# Antibody substitutions at the surface of a cupin domain protein

The target is a cupin domain protein from Coriobacteriia: MGLRNLPTDVARTLTSLIDDAEPGRISSCSLTRLSDACQITLLSFAAGESVSDEEYPADTMYYLLEGCASITFAQEGRAPVPLAAGEVFLVPAGVRHAVEPAGAIKLLQLSL

The starting antibody Fv, numbered sequentially along each chain, is: VH: QITLKESGPTLVKPTQTLTLTCTFSGFSLSTSYILVSWIRQPPGKALEWLASILYPIYIDYNPSLKSRLTVTKDTSKNQVVLTMTNMDPVDTATYYCAREDIELRFYWGQGTLVTVSS VL: DIQMTQSPSSLSTSVGDRVTITCRASQDINDNLAWYQQKPGKAPKLLIYDATSLDSGVASRFSGSGSGTDFTFTISSLQPEDVATYFCQQYYISSLTFGQGTKLEIK

The predicted pose of the binder on its target:
């Protein structure tokens, strides 16, 4: 029904809203309640963690907040897309991909 | 009304792989974003989170058990499946599946007791 | 991980007494805390969500308060049917964690 876990009194950076994940983990903090329309999630990946073989029915935006990563694709011959802090990338619905960090990262994921 | 039911073997031998299935009624995994969690409780002990799957975003595992766990979704059967390898007597517990509703309230299945012994 | 420290571990008191159980989170979890009642052989039953909100059909003698790191669960007047173990749970981050539980008994 709306946004949650965001400040309403003092502005803060998105990176301050989630601690670095412990070794061997990916941690997440949802900024939305579950809905049919939109999911916004703040994610923290420990070094060496990744998500692979993702395929979503919705367009998915990755906004990298901290660190460096690549988005890789199952499509043969398609080059990885590097993503640096401050950059965004859209993976259209139905496109199978992976998120491959170079070390620890924080990112914002939006699916719509 | 949405319901969840755990199913699978109630007795496994040490070193075997456990496969548990959570089946949903009154709700379709193919048309909604939901968070589904697997949680266990050894007899007389505290609840322990095992894994969560949030379609379409990610699967997260308890790091102490991550190498032994796999969670998958089968939308055609309206099921979420937990696989846990190399079972040991210390893994004897009641295993629950649970889901969040739109208000983030957690709703639990009835649970299934899995006993690990020779 | 977010550690949930629950106290006391057990409590024995009389019908009609006020019961107070506390949980402390190892980091700020905003209001992302639930309280459950569990009777032997049964799945946990949700009582309180979002730290203070009573779930549908739950008796008004149950309440929750707190935000951030310190949370309190209260039964205003203990009834015989309230004998159970009570747990807190955080859901601020996806790696869900639970308090160790408080076993509540009647003298």
């Amino acid at each position: 029904m709306g946004l949650r876990n965001l400040p309403t009194d003092v502005a803060r950076t998105l990176t301050s809203l989630i601690d670095d994940a412990e070794p061997g983990r990916i941690s997440s903090c949802s900024l939305t309640r579950l809905s049919d329309a939109c999911q916004i999630t703040l994610l923290s990946f420990a070094a060496g963690e990744s998500v692979s073989d993702e395929e979503y029915p919705a367009d998915t935006m990755y906004y990298l907040l901290e660190g460096c990563a690549s988005i890789t694709f199952a499509q043969e011959g398609r080059a990885p897309v590097p993503l640096a802090a401050g950059e965004v990338f859209l993976v259209p619905a139905g496109v199978r991909h992976a998120v491959e960090p170079a070390g620890a990262i924080k990112l914002l994921q939006l699916s719509l | 009304q949405i319901t969840l039911k755990e199913s699978g073997p109630t007795l496994v031998k040490p070193t075997q792989t456990l496969t548990l299935t959570c089946t949903f009624s009154g709700f379709s995994l193919s048309t909604s974003y939901i968070l589904v969690s697997w949680i266990r409780q050894p007899p007389g002990k505290a609840l322990e989170w095992l894994a969560s799957i949030l379609y379409p975003i990610y699967i997260d595992y308890n790091p102490s058990l991550k190498s032994r766990l796999t969670v998958t979704k089968d939308t055609s059967k309206n099921q979420v499946v937990l696989t846990m390898t190399n079972m040991d007597p210390v893994d004897t517990a009641t295993y629950y599946c649970a889901r969040e509703d739109i208000e983030l309230r957690f709703y639990w299945g009835q649970g299934t007791l899995v006993t690990v012994s020779s | 991980d977010i550690q949930m420290t629950q106290s006391p571990s057990s409590l024995s008191t009389s019908v009609g007494d006020r019961v107070t159980i506390t949980c402390r989170a190892s980091q700020d979890i905003n209001d992302n805390l639930a309280w459950y009642q569990q009777k032997p052989g049964k799945a946990p039953k949700l009582l309180i969500y979002d730290a203070t909100s009573l779930d549908s059909g739950v008796a008004s003698r149950f309440s929750g308060s707190g935000s951030g790191t310190d949370f309190t669960f209260t039964i205003s007047s203990l009834q015989p049917e309230d004998v159970a173990t009570y747990f807190c749970q955080q859901y601020y981050i996806s790696s869900l964690t639970f308090g160790q539980g408080t076993k509540l008994e009647i003298k």

Every structure and outcome here reflects a computed view of the interface, and none comes from an experiment.

## The H3 loop and the light chain

Step 1 puts tyrosine in place of H:Ile102, in CDR-H3, and is predicted to be tolerated. (H: and L: mark the binder's heavy and light chains; target residues have no prefix.) Isoleucine rests against Leu34, while the longer tyrosine also reaches Met1 and Ser35. The extra contact brings no clear gain, so the starting design remains the incumbent, the best design so far and the basis for the next substitution.

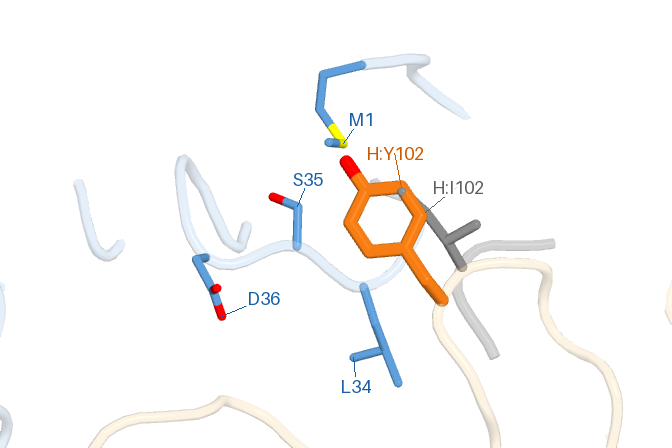
Tyrosine (orange) in place of H:Ile102 (gray), with target residues Met1, Leu34, Ser35 and Asp36 in blue. The close-ups each come from a single predicted structure, whose polar contacts are dashed; some don't hold up in repeat predictions, and the text doesn't count them.

Step 2, glutamate in place of L:Tyr91 in CDR-L3, is computed to be unfavorable. The tyrosine only grazes Arg4, and an acid might seem a natural partner for that arginine, but the variant cannot be placed reliably on the target. So slight a contact does not explain the loss; the ring may help support the binder's own loops. Tyrosine stays.

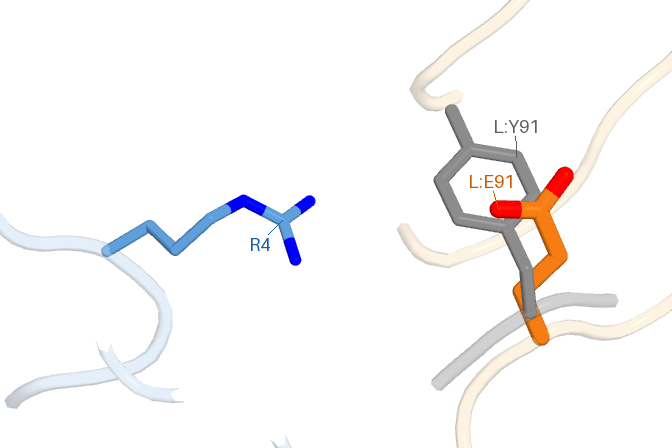
Glutamate in place of L:Tyr91 near Arg4, with the variant overlaid on the earlier design's pose.

In step 3, phenylalanine in place of L:Asn30 in CDR-L1 is computed to be neutral. Asparagine merely brushes Asn5, whereas the ring lies against Asn5, Leu6 and Leu17. Elsewhere, L:Asp28 gains a salt bridge to Arg12 and H:Trp49 meets Arg25. These additions yield no clear advantage, and the incumbent is unchanged.

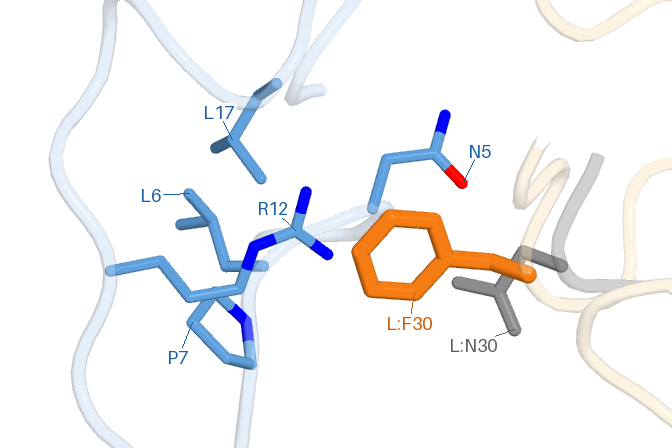
Phenylalanine in place of L:Asn30, with Asn5, Leu6, Pro7, Arg12 and Leu17.

Glycine in place of L:Ser94 in CDR-L3, step 4, is predicted to be damaging. Serine hydrogen-bonds to the backbone of Ser28, on a target strand, through both its own backbone and its hydroxyl. With glycine, no dependable pose emerges. Removing the hydroxyl and loosening the main chain probably undermine this pairing, and serine is retained.

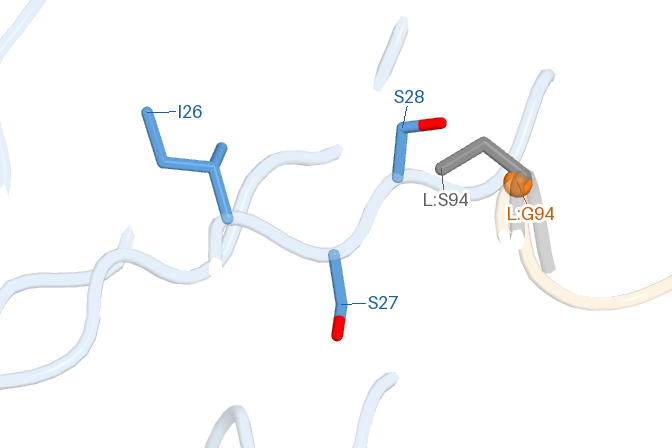
Glycine in place of L:Ser94, beside Ile26, Ser27 and Ser28.

## The H1, H2 and L3 loops

Step 5 tries phenylalanine in place of H:Tyr33 in CDR-H1, which is predicted to be tolerated. Tyrosine sits against Asp36 and Gln39, while phenylalanine contacts Ser111 instead. The hydroxyl appears dispensable as long as a ring remains, but removing it offers no benefit, so the incumbent keeps tyrosine.

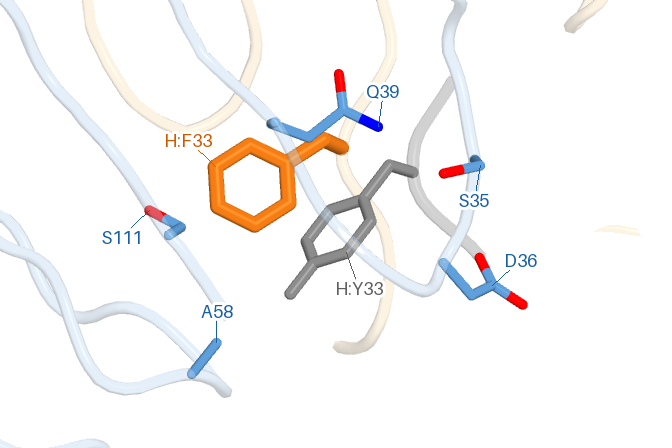
Phenylalanine in place of H:Tyr33, with Ser35, Asp36, Gln39, Ala58 and Ser111.

Threonine in place of H:Ile57 in CDR-H2 is computed to be neutral in step 6. Isoleucine leans on Gln109; threonine finds no consistent partner, and neighboring H:Pro56 loses its packing against Tyr56. That these contacts can go at no evident cost suggests that isoleucine contributes little overall. The substitution is not carried forward.

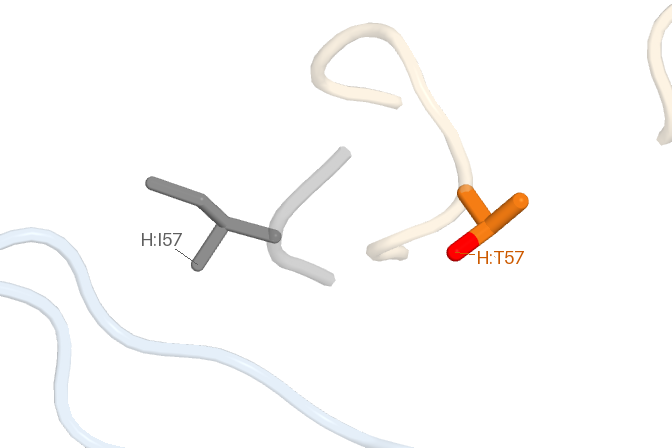
Threonine in place of H:Ile57, with the old binder overlaid on the new pose.

Step 7, histidine in place of H:Thr31 in CDR-H1, is predicted to be tolerated. Both side chains only skim Asp36, as might be expected at the rim of an interface, where size and polarity often matter less. The incumbent stands.

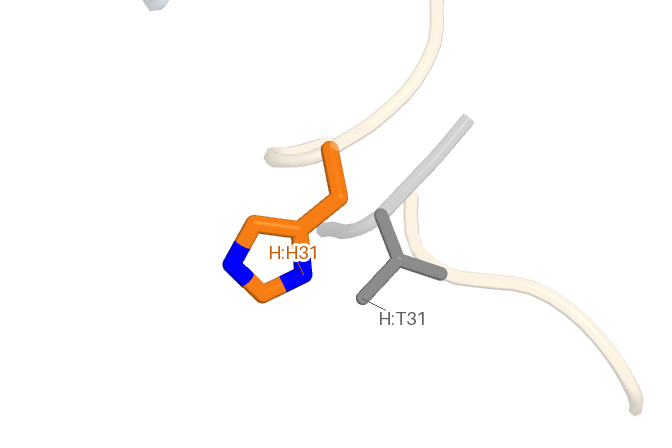
Histidine in place of H:Thr31, seen close up.

With glutamine in place of L:Tyr92 in CDR-L3, step 8 is computed to be unfavorable. Tyrosine lies against Asn5 and Cys29 and hydrogen-bonds to the backbone of Leu17. The glutamine variant has no trustworthy pose and is set aside. Glutamine can form hydrogen bonds too, but it probably cannot replace a broad, rigid ring that supplies packing while holding a hydroxyl in position.

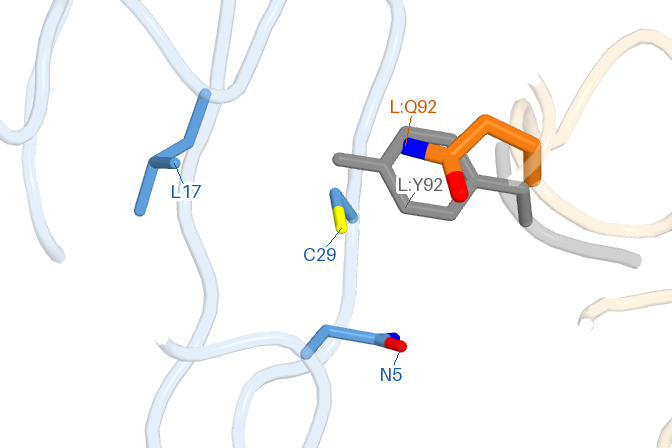
Glutamine in place of L:Tyr92, overlaid on the earlier design's pose, with Asn5, Leu17 and Cys29.

Step 9 puts valine in place of H:Ile57 and is computed to be neutral. Valine, one carbon smaller, preserves the contact with Gln109 and also rests against Tyr56. The two branched, nonpolar side chains seem interchangeable here, and the starting design is still the incumbent.

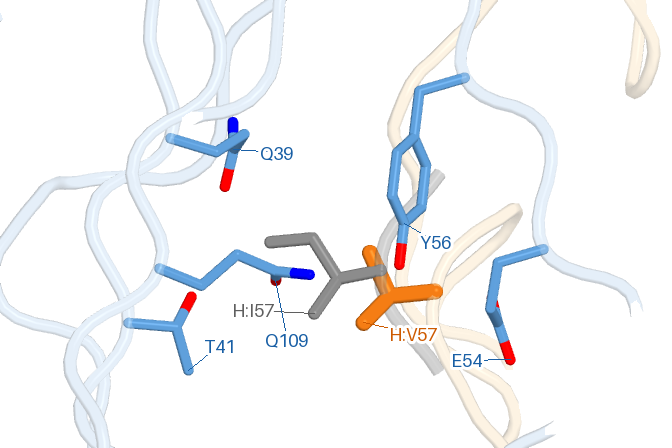
Valine in place of H:Ile57, with Gln39, Thr41, Glu54, Tyr56 and Gln109.

## The H3, H2 and L1 loops

In step 10, glycine in place of H:Leu104 in CDR-H3 is predicted to be advantageous. Leucine presses against Arg4, whereas glycine makes only glancing contact with Arg33. Meanwhile, H:Glu100 gains a salt bridge to Arg4, and H:Trp49 settles against Arg25. One plausible reading is that removing a nonpolar side chain lets Arg4 reach acidic partners, although added loop flexibility could also contribute. This variant becomes the incumbent.

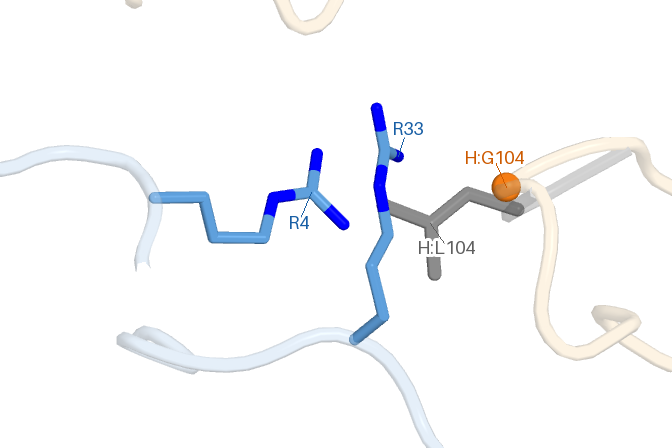
Glycine in place of H:Leu104, with Arg4 and Arg33.

Serine in place of H:Ile57, step 11, is computed to be favorable by a large margin. In the incumbent, isoleucine contacts Gln109 and makes a backbone hydrogen bond to Tyr56. Serine instead hydrogen-bonds to Glu54, whose carboxylate suits a hydroxyl donor.

The neighboring H:Tyr58 also changes partners. It gives up its packing and hydrogen bond with Ser28, lies against Phe45 and Val51, and hydrogen-bonds to Gln109. The contact between H:Trp49 and Arg25 disappears. A small, unbranched residue at H:57 may allow the adjacent ring to settle onto the target's hydrophobic strand surface. That would fit the lack of gain from threonine and valine, both branched like isoleucine, though they were tried before H:Gly104 was present. Serine joins that glycine in the incumbent.

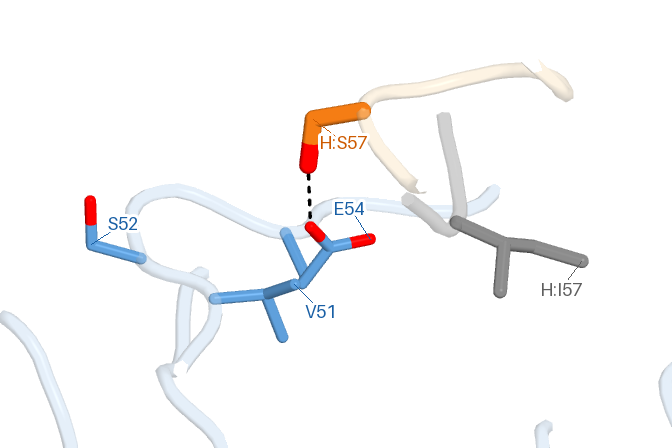
Serine in place of H:Ile57, with Val51, Ser52 and Glu54, and the old binder overlaid on the new pose.

Step 12 returns to phenylalanine in place of L:Asn30, which is predicted to be advantageous in this background. Asparagine lightly touches Asn5 and Leu6; the ring fits against both and against Leu17, giving the two leucines a nonpolar partner. L:Asp28 again gains its salt bridge to Arg12. One hydrogen bond from L:Ser94 to Ser28 is lost, as is one from L:Ser95 to Arg25, but the bonds to the Ser28 backbone remain.

The ring has the same partners as in step 3, so its contacts alone do not explain the different outcome. The two heavy-chain substitutions may have altered how the whole antibody sits. Phenylalanine is carried forward.

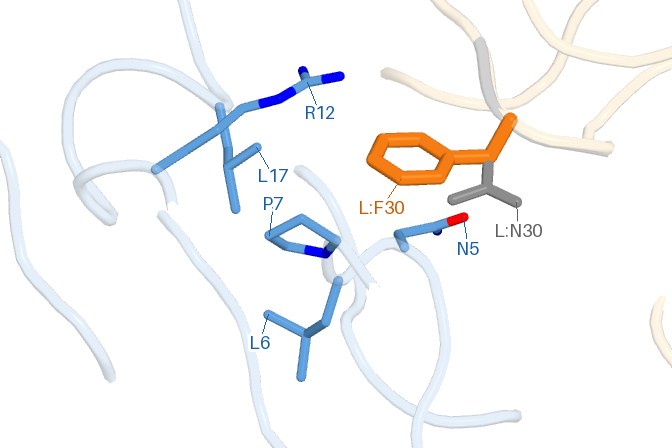
Phenylalanine in place of L:Asn30, beside Asn5, Leu6, Pro7, Arg12 and Leu17.

## The heavy chain near Leu34 and Glu54

Aspartate in place of H:Glu100 in CDR-H3 is predicted to be tolerated in step 13. Either acid rests against Leu34, and the salt bridge to Arg4 seen in step 10 is no longer evident in the incumbent. The extra reach of glutamate therefore seems unnecessary, but shortening it gains nothing, and it stays.

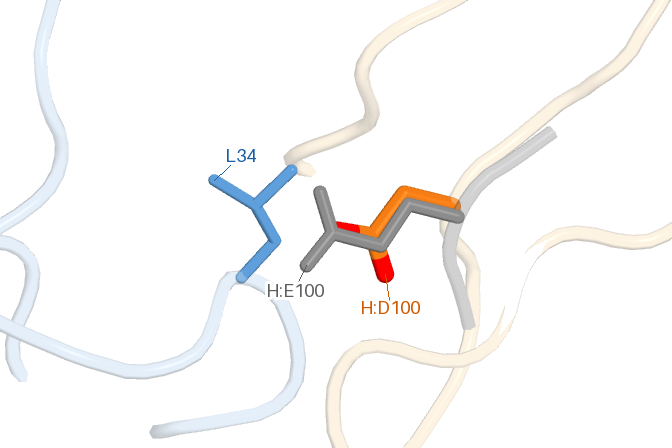
Aspartate in place of H:Glu100, next to Leu34.

Step 14, threonine in place of H:Ile34 in CDR-H1, is computed to be neutral. Each side chain scarcely reaches the target's Leu34, which probably explains why added polarity makes little difference. The incumbent is unchanged.

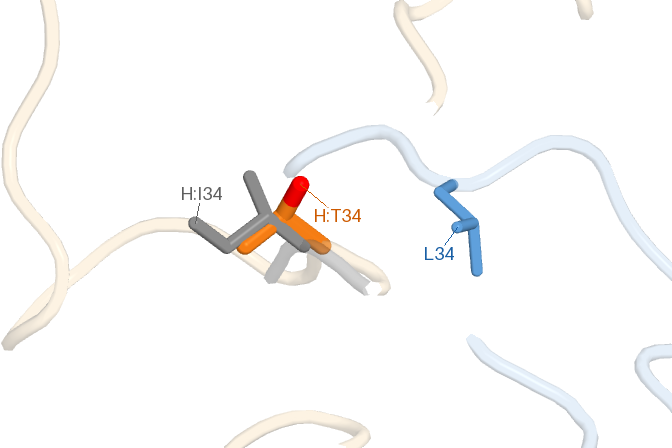
Threonine in place of H:Ile34, with the target's Leu34.

In step 15, isoleucine in place of H:Ser57 is computed to be unfavorable. Serine by now only brushes Val51 and Glu54. Isoleucine packs against both, while H:Tyr33 loses its contact with Tyr56. A bulky nonpolar group may crowd this spot and shield the Glu54 carboxylate from water. Serine is preferred even without its earlier hydrogen bond, suggesting that its small size matters, and it is retained.

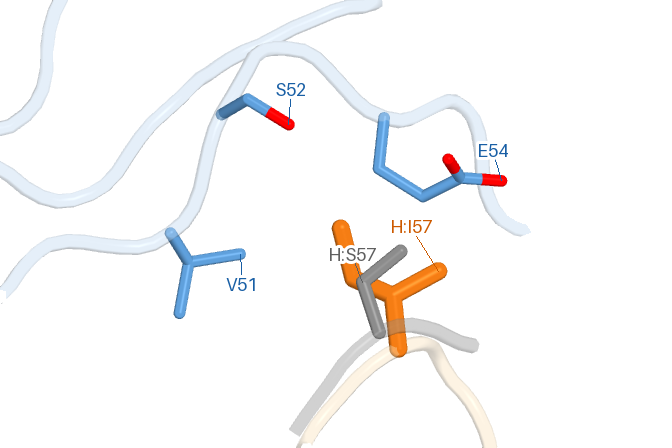
Isoleucine in place of H:Ser57, with Val51, Ser52 and Glu54.

## The whole interface

The best design overall is the incumbent from step 12, which combines H:Gly104, H:Ser57 and L:Phe30. It is computed to be far more favorable than the start, and its interface is modelled with confidence.

Its sequence is: VH: QITLKESGPTLVKPTQTLTLTCTFSGFSLSTSYILVSWIRQPPGKALEWLASILYPSYIDYNPSLKSRLTVTKDTSKNQVVLTMTNMDPVDTATYYCAREDIEGRFYWGQGTLVTVSS VL: DIQMTQSPSSLSTSVGDRVTITCRASQDIFDNLAWYQQKPGKAPKLLIYDATSLDSGVASRFSGSGSGTDFTFTISSLQPEDVATYFCQQYYISSLTFGQGTKLEIK

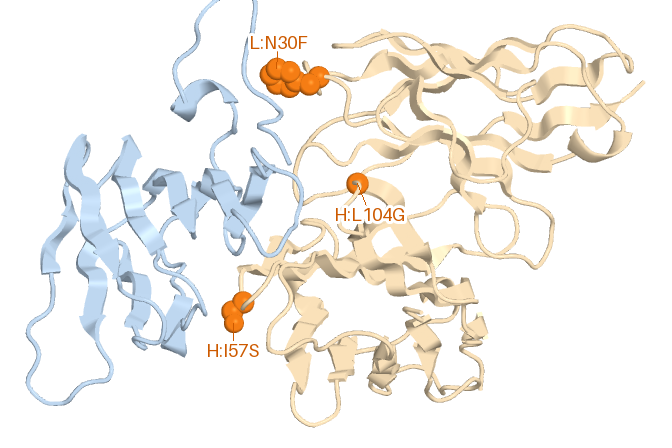
The final complex, with the target in pale blue, the binder in pale orange and side chains that differ from the start as orange spheres.

On the light chain, the predictions favor keeping CDR-L3 intact: L:Tyr92 against Asn5, Cys29 and the Leu17 backbone, L:Ser94 paired with the Ser28 backbone, and L:Tyr91 despite its slight contact. An aromatic ring at L:30 suits Leu6 and Leu17, although its benefit appears only with the heavy-chain substitutions present. Acidic residues meet the target's arginines in the final model: L:Asp28 pairs with Arg12, L:Asp31 with Arg4, L:Asp50 with Arg4 and Arg33, and both L:Asp1 and H:Asp60 with Arg25.

On the heavy chain, the predictions favor a small, unbranched serine at H:57, beside an H:Tyr58 ring that covers Leu43, Phe45 and Val51, together with glycine at H:104. Either aromatic residue tried serves at H:33, and H:31, H:34, H:100 and H:102 each accept the one alternative tested. The predictions argue against branched bulk at H:57, leucine at H:104, trading the CDR-L3 tyrosines for flexible polar side chains, and glycine at L:94.